Interviewer: How does an antibody grip a surface where charged and polar side chains mingle with small greasy patches? That is the problem posed by this site on 4a-hydroxytetrahydrobiopterin dehydratase from Pseudomonadota.

The target is: MTRPIKSSNINGKRLTGVELSDGLARCHAWNYDAIRGGTISRVFEFSNFRVAFAFMTQVAFAADKRAHHPEWSNTYARVEVTLTTHDVGGLSIADIEFALSIDKIFEVFIPTVRR

The starting antibody Fv is: VH: QVQLVQSGAEVKKPGSSVKVSCKASGGTISNSFLSWVRQAPGQGLEWMGWIVASQEVTNYAQKFQGRVIITADESSNTAYMELNSLKSEDTAVYYCAKDIYYYDSSGTLTSNAGFAIWGQGTMVTVSS VL: DIVLTQTPLSLPVSLGDQASISCRSSQSLLYSKGNNLLHWYLQKPGQSPKLLIYKASNRFSGVPDRFSGSGSGTDFTLKISRVEAEDLGVYFCSQTLNNQGITFGAGTKLELK

Designer: All structures and outcomes here are computed predictions, untested by experiment. Numbering runs sequentially along each chain, not by an antibody scheme. Each candidate is made from and compared with the template, the best design so far.

Interviewer: Take heavy-chain A113->K and light-chain Y31->F. The alanine has no steady contact; the tyrosine hydrogen-bonds to target S41 and, through its backbone, R78. Candidate and template bind about equally: true or false?

Designer: False; predicted binding is far better, and this becomes the template. The lysine forms a salt bridge with target D33. The phenylalanine keeps the backbone bond and rests against target N31, S41 and V43. Charge pairing, nonpolar packing or both could be responsible.

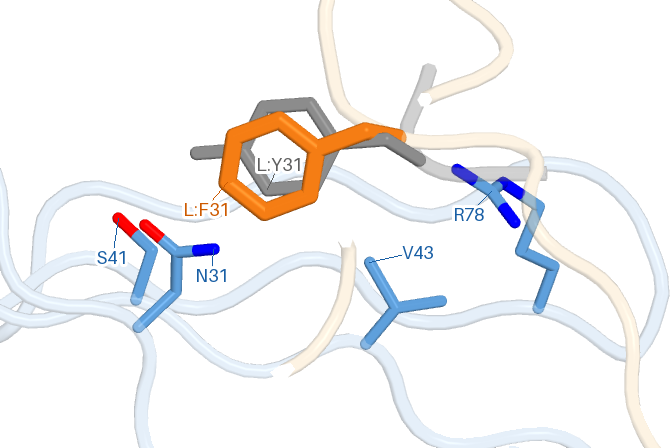
Light-chain Y31->F, old side chain gray and new orange, with target N31, S41, V43 and R78 in blue. Each close-up shows one of several predicted models, with close polar atoms joined by dashes; the text follows the consensus of the predictions, so the two can differ.

Interviewer: Do heavy-chain Q55->T and Y101->M disrupt association? The glutamine hydrogen-bonds to target R14 and G17; the tyrosine lies against target I35.

Designer: Yes, severely, in the prediction. No reliable pose emerges, so I can only suspect that threonine's shorter reach or the missing ring matters.

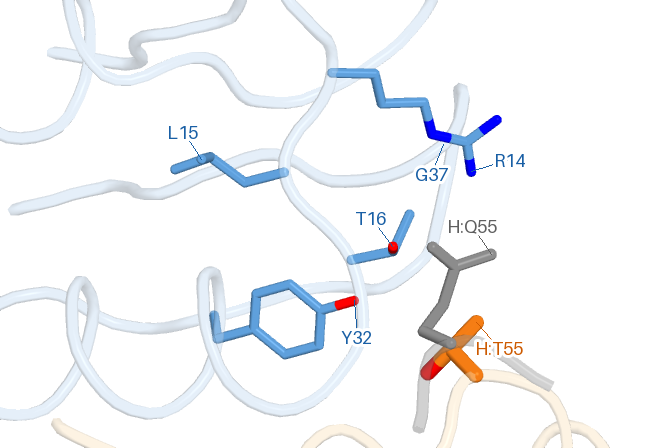
Heavy-chain Q55->T with target R14, T16, Y32 and G37.

Interviewer: Does affinity rise or fall with heavy-chain L109->V and light-chain Q100->T? The leucine grazes target I35. The glutamine hydrogen-bonds to the target backbone at L24, C27 and W30, and contacts L24 and H28.

Designer: Predicted affinity falls sharply. Valine packs against target I35, but threonine makes no steady contact, probably being too short to reach that backbone.

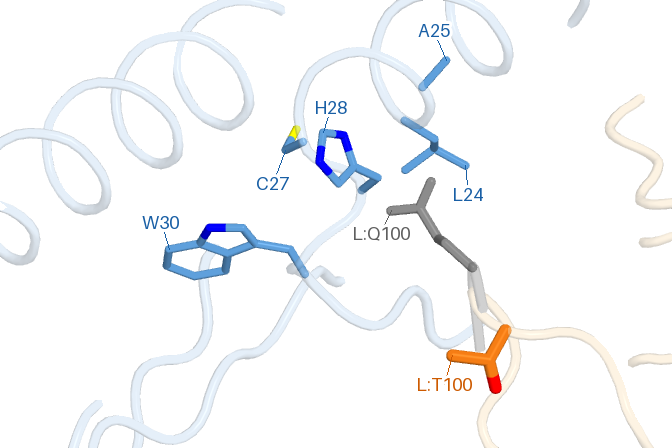
Light-chain Q100->T with target L24, C27, H28 and W30.

Interviewer: Consider light-chain L30->G and S32->Y. The leucine holds target R78 by packing and a backbone hydrogen bond; the serine brushes target R78 and E80. Is it true that binding stays about equal?

Designer: No, it is predicted to be far worse, with no trustworthy pose. Glycine may loosen the loop, or tyrosine may crowd it.

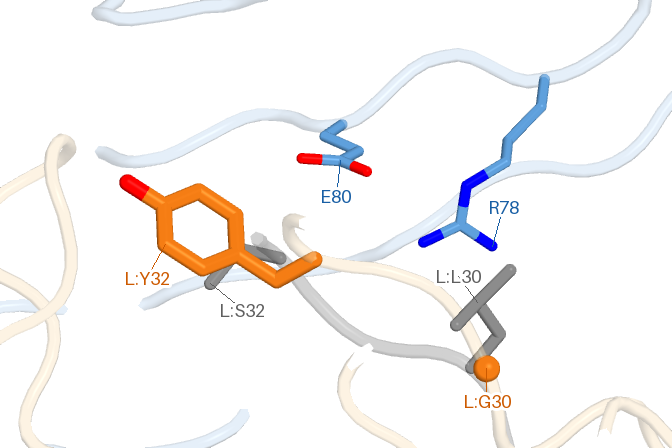
Light-chain L30->G and S32->Y, overlaid on the template's pose, with target R78 and E80.

Interviewer: Do light-chain F31->Y and L37->Y disrupt association? The phenylalanine contacts target N31, S41, V43 and R78; the leucine scarcely reaches target N31.

Designer: Yes, modelled association suffers greatly, and the pose is too uncertain to explain why. The starting design accommodates tyrosine at light-chain 31, so that reversal may not be the whole cause.

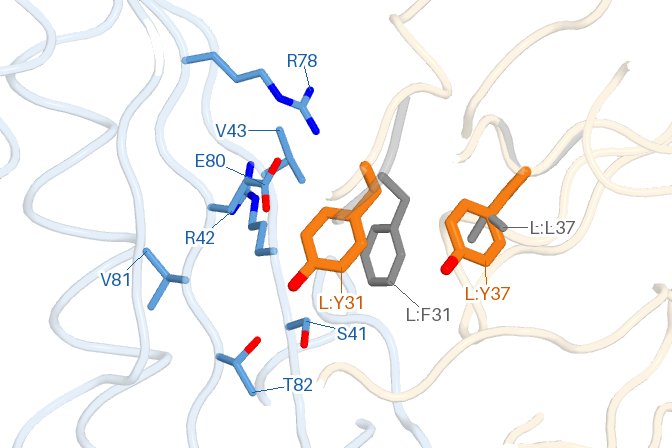
Light-chain F31->Y and L37->Y, overlaid on the template's pose, with target S41, V43, R78 and E80.

Interviewer: Explain whether light-chain S32->R with L97->V gains or loses affinity. The serine skims target R78 and E80; the leucine's backbone hydrogen-bonds to target N31.

Designer: It gains predicted affinity, and both mutations carry forward. Valine keeps the backbone bond, while arginine lies against target S41 and E80 and hydrogen-bonds to T82. Its reach plausibly helps, though neither mutation is tried alone.

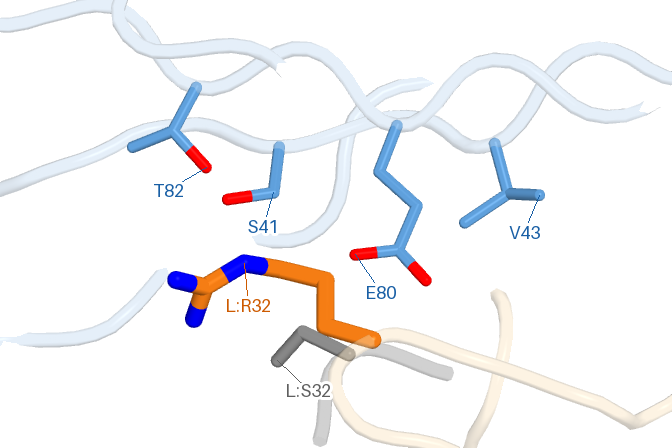
Light-chain S32->R with target S41, V43, E80 and T82.

Interviewer: Light-chain F31->S and N98->T replace a ring against target N31, S41 and V43, and an asparagine bonded to target H28's backbone. Binding is about equal: true or false?

Designer: False; computed binding is much weaker. Threonine packs and hydrogen-bonds with target N31, but serine has no lasting contact, and neighboring light-chain bonds to target N31 and T82 disappear. The ring may help position those neighbors.

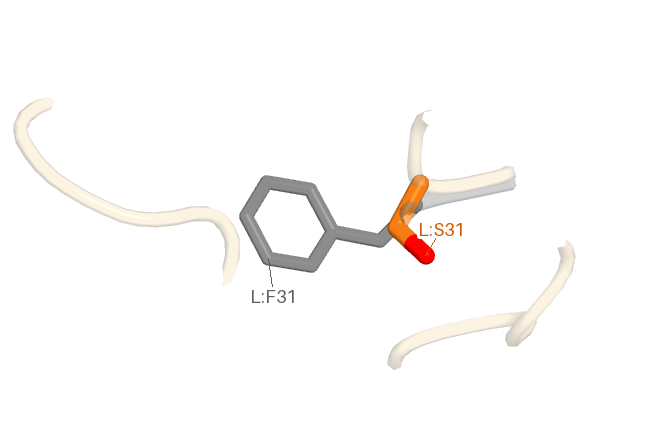
Light-chain F31->S, with the template overlaid on the candidate's pose.

Interviewer: Is association disrupted by heavy-chain V52->Y and light-chain F31->D? The valine grazes target Y32 and A34; the phenylalanine covers target N31, S41 and V43.

Designer: Yes, the predicted loss is large, and the pose shifts. Tyrosine meets target A34, while aspartate makes only a backbone bond to target R78. A carboxylate probably suits this patch poorly, though the bulky tyrosine could also move the antibody.

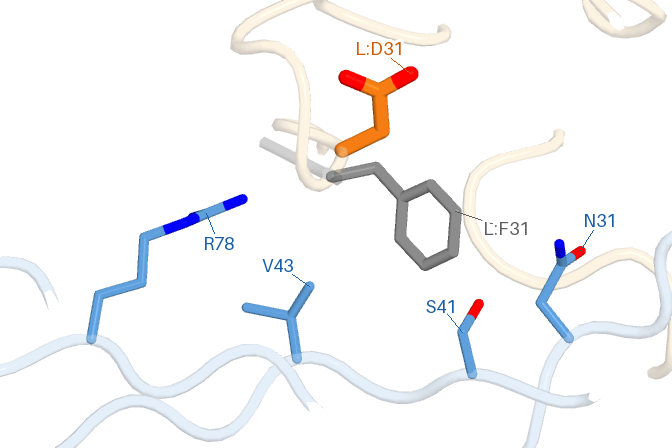
Light-chain F31->D with target N31, S41, V43 and R78.

Interviewer: Do heavy-chain T58->L and light-chain N99->Y gain or lose affinity? The threonine's backbone bonds to target S21. The asparagine packs against target N31, hydrogen-bonding to it and to target Y32's backbone.

Designer: They lose a great deal of predicted affinity. Leucine keeps the backbone bond. Tyrosine contacts target L24, N31 and Y32 and bonds to L24's backbone, but the asparagine's bonds vanish, as does heavy-chain Q55's bond to target R14. Extra packing apparently cannot compensate.

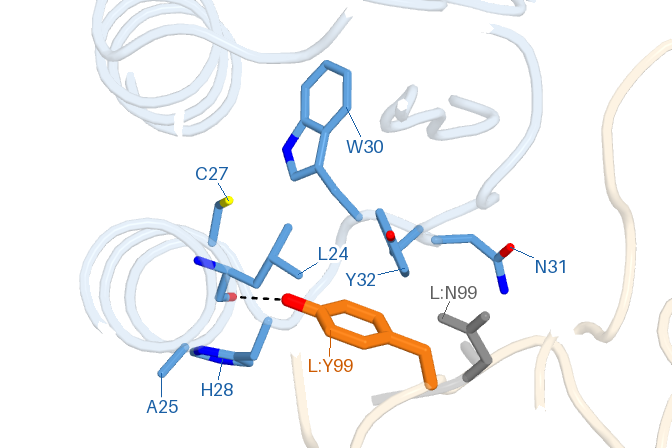
Light-chain N99->Y with target L24, N31 and Y32.

Interviewer: Take light-chain K33->R and G101->R. The lysine brushes target E80; the glycine has no steady contact. Candidate and template bind alike: true or false?

Designer: False; the candidate is predicted to bind better and becomes the template. Light-chain R33 still only brushes target E80, while light-chain R101 settles against target H28. That added contact may explain the gain, but the mutations are not separated.

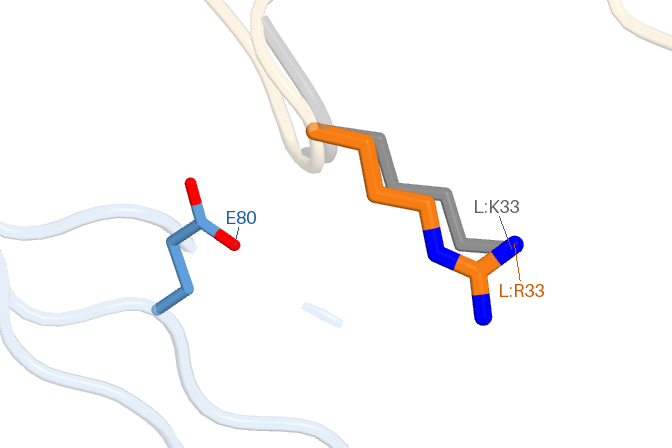
Light-chain K33->R with target E80.

Interviewer: Do heavy-chain L34->I and L109->T disrupt association? The first leucine has no steady target contact; the second just reaches target I35.

Designer: No, predicted association is essentially unaffected, and the template stays. Neither new residue engages the target, and heavy-chain Y101 loses its packing with target I35, suggesting that this edge tolerates change.

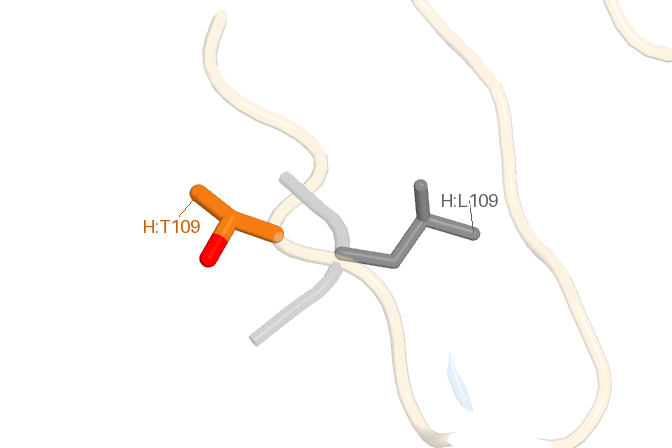
Heavy-chain L109->T in close-up.

Interviewer: Which way does affinity go with light-chain R32->S and Q100->F? The arginine contacts target E80 and T82; the glutamine bonds to the target backbone at L24, C27 and W30.

Designer: Modelled affinity drops steeply. Serine touches target E80 but loses T82. Phenylalanine packs against target L24, H28 and Y32, yet its ring cannot replace the amide's hydrogen bonds. Light-chain contacts with target R78 also go, and any of these losses may contribute.

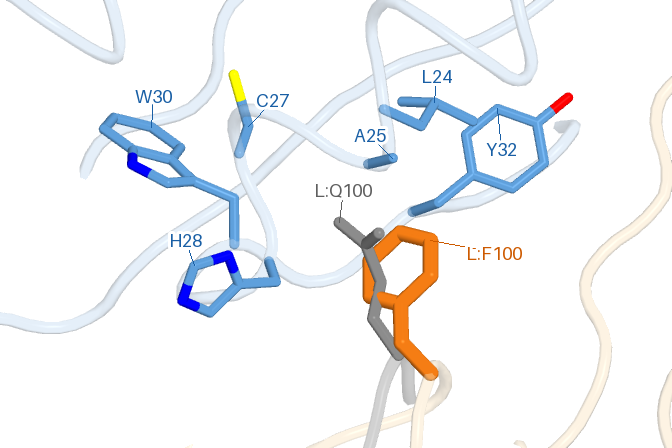
Light-chain Q100->F with target L24, H28, W30 and Y32.

Interviewer: Light-chain L30->P and F31->V change residues whose backbones bond to target R78. The leucine also leans on R78, and the ring on target N31, S41 and V43. Binding is about equal: true or false?

Designer: False; expected binding is far worse. Proline meets target V43 and E45, valine makes only glancing contact, and both backbone bonds disappear. Proline's rigidity and missing amide hydrogen, or valine's smaller surface, may unseat the loop.

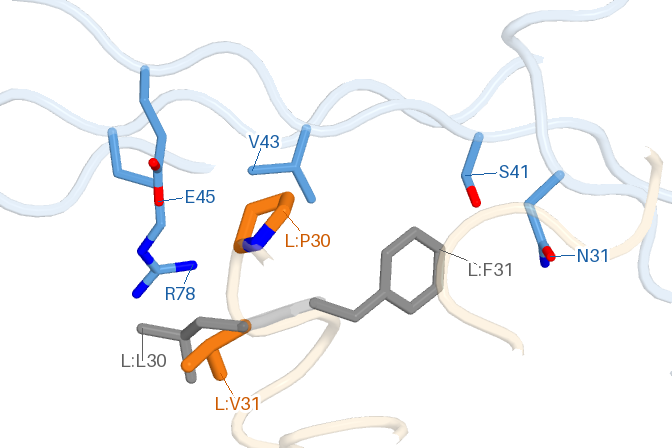
Light-chain L30->P and F31->V with target N31, S41, V43, E45 and R78.

Interviewer: Do heavy-chain T58->N and light-chain R32->Q disrupt association? The threonine hydrogen-bonds to target S21; the arginine contacts target E80 and T82.

Designer: No, predicted association is about the same, so the template stays. Asparagine preserves the bonds to target S21. Glutamine packs against target E80 and bonds to S41 and T82, suggesting that reach and hydrogen bonding matter more here than charge.

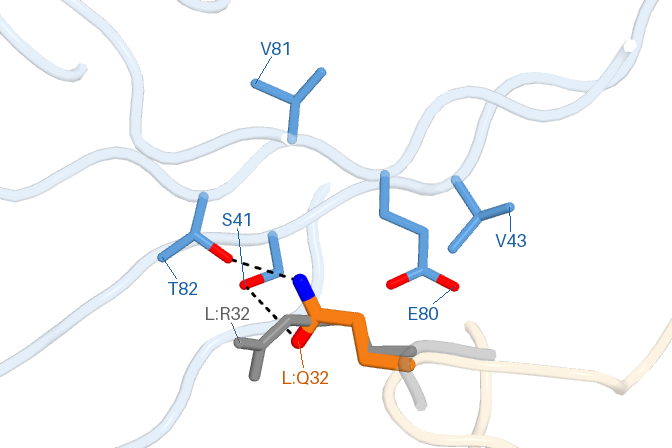
Light-chain R32->Q with target S41, E80 and T82.

Interviewer: Which design comes out best?

Designer: The one carrying heavy-chain A113->K and light-chain Y31->F, S32->R, K33->R, L97->V and G101->R. It has a confidently modelled interface and is predicted to bind far better than the start.

Its sequence is: VH: QVQLVQSGAEVKKPGSSVKVSCKASGGTISNSFLSWVRQAPGQGLEWMGWIVASQEVTNYAQKFQGRVIITADESSNTAYMELNSLKSEDTAVYYCAKDIYYYDSSGTLTSNKGFAIWGQGTMVTVSS VL: DIVLTQTPLSLPVSLGDQASISCRSSQSLLFRRGNNLLHWYLQKPGQSPKLLIYKASNRFSGVPDRFSGSGSGTDFTLKISRVEAEDLGVYFCSQTVNNQRITFGAGTKLELK

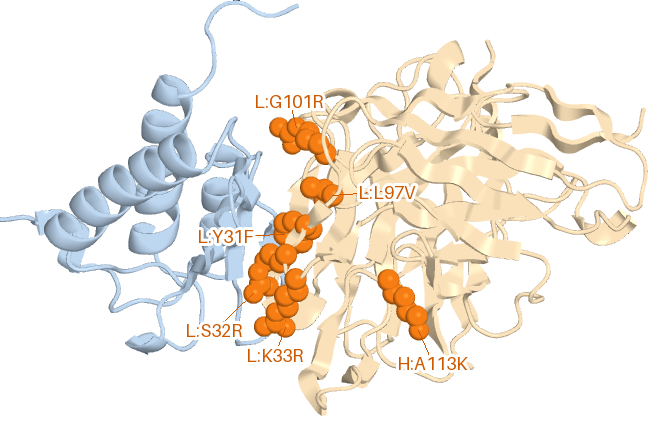
The final complex, target pale blue and binder pale orange, with side chains that differ from the start as orange spheres.

Interviewer: What does this target want from a binder?

Designer: The predictions favor phenylalanine at light-chain 31 against target N31, S41 and V43, flanked by leucine at 30 and a long hydrogen-bonding side chain at 32. They favor amides at light-chain 98 to 100 for the target's exposed backbone, and arginine at light-chain 101 beside target H28.

Heavy-chain F33, W50 and V57 supply nonpolar packing around target Y32, while polar heavy-chain 55 and 58 bond to target R14 and S21. Heavy-chain K113 may help, although its salt bridge is not among the final contacts.

Because the mutations come in pairs, individual preferences remain inferences. With that caution, the predictions argue against small or acidic residues at light-chain 31, glycine or proline at 30, and trading the backbone-binding amides for shorter or aromatic side chains.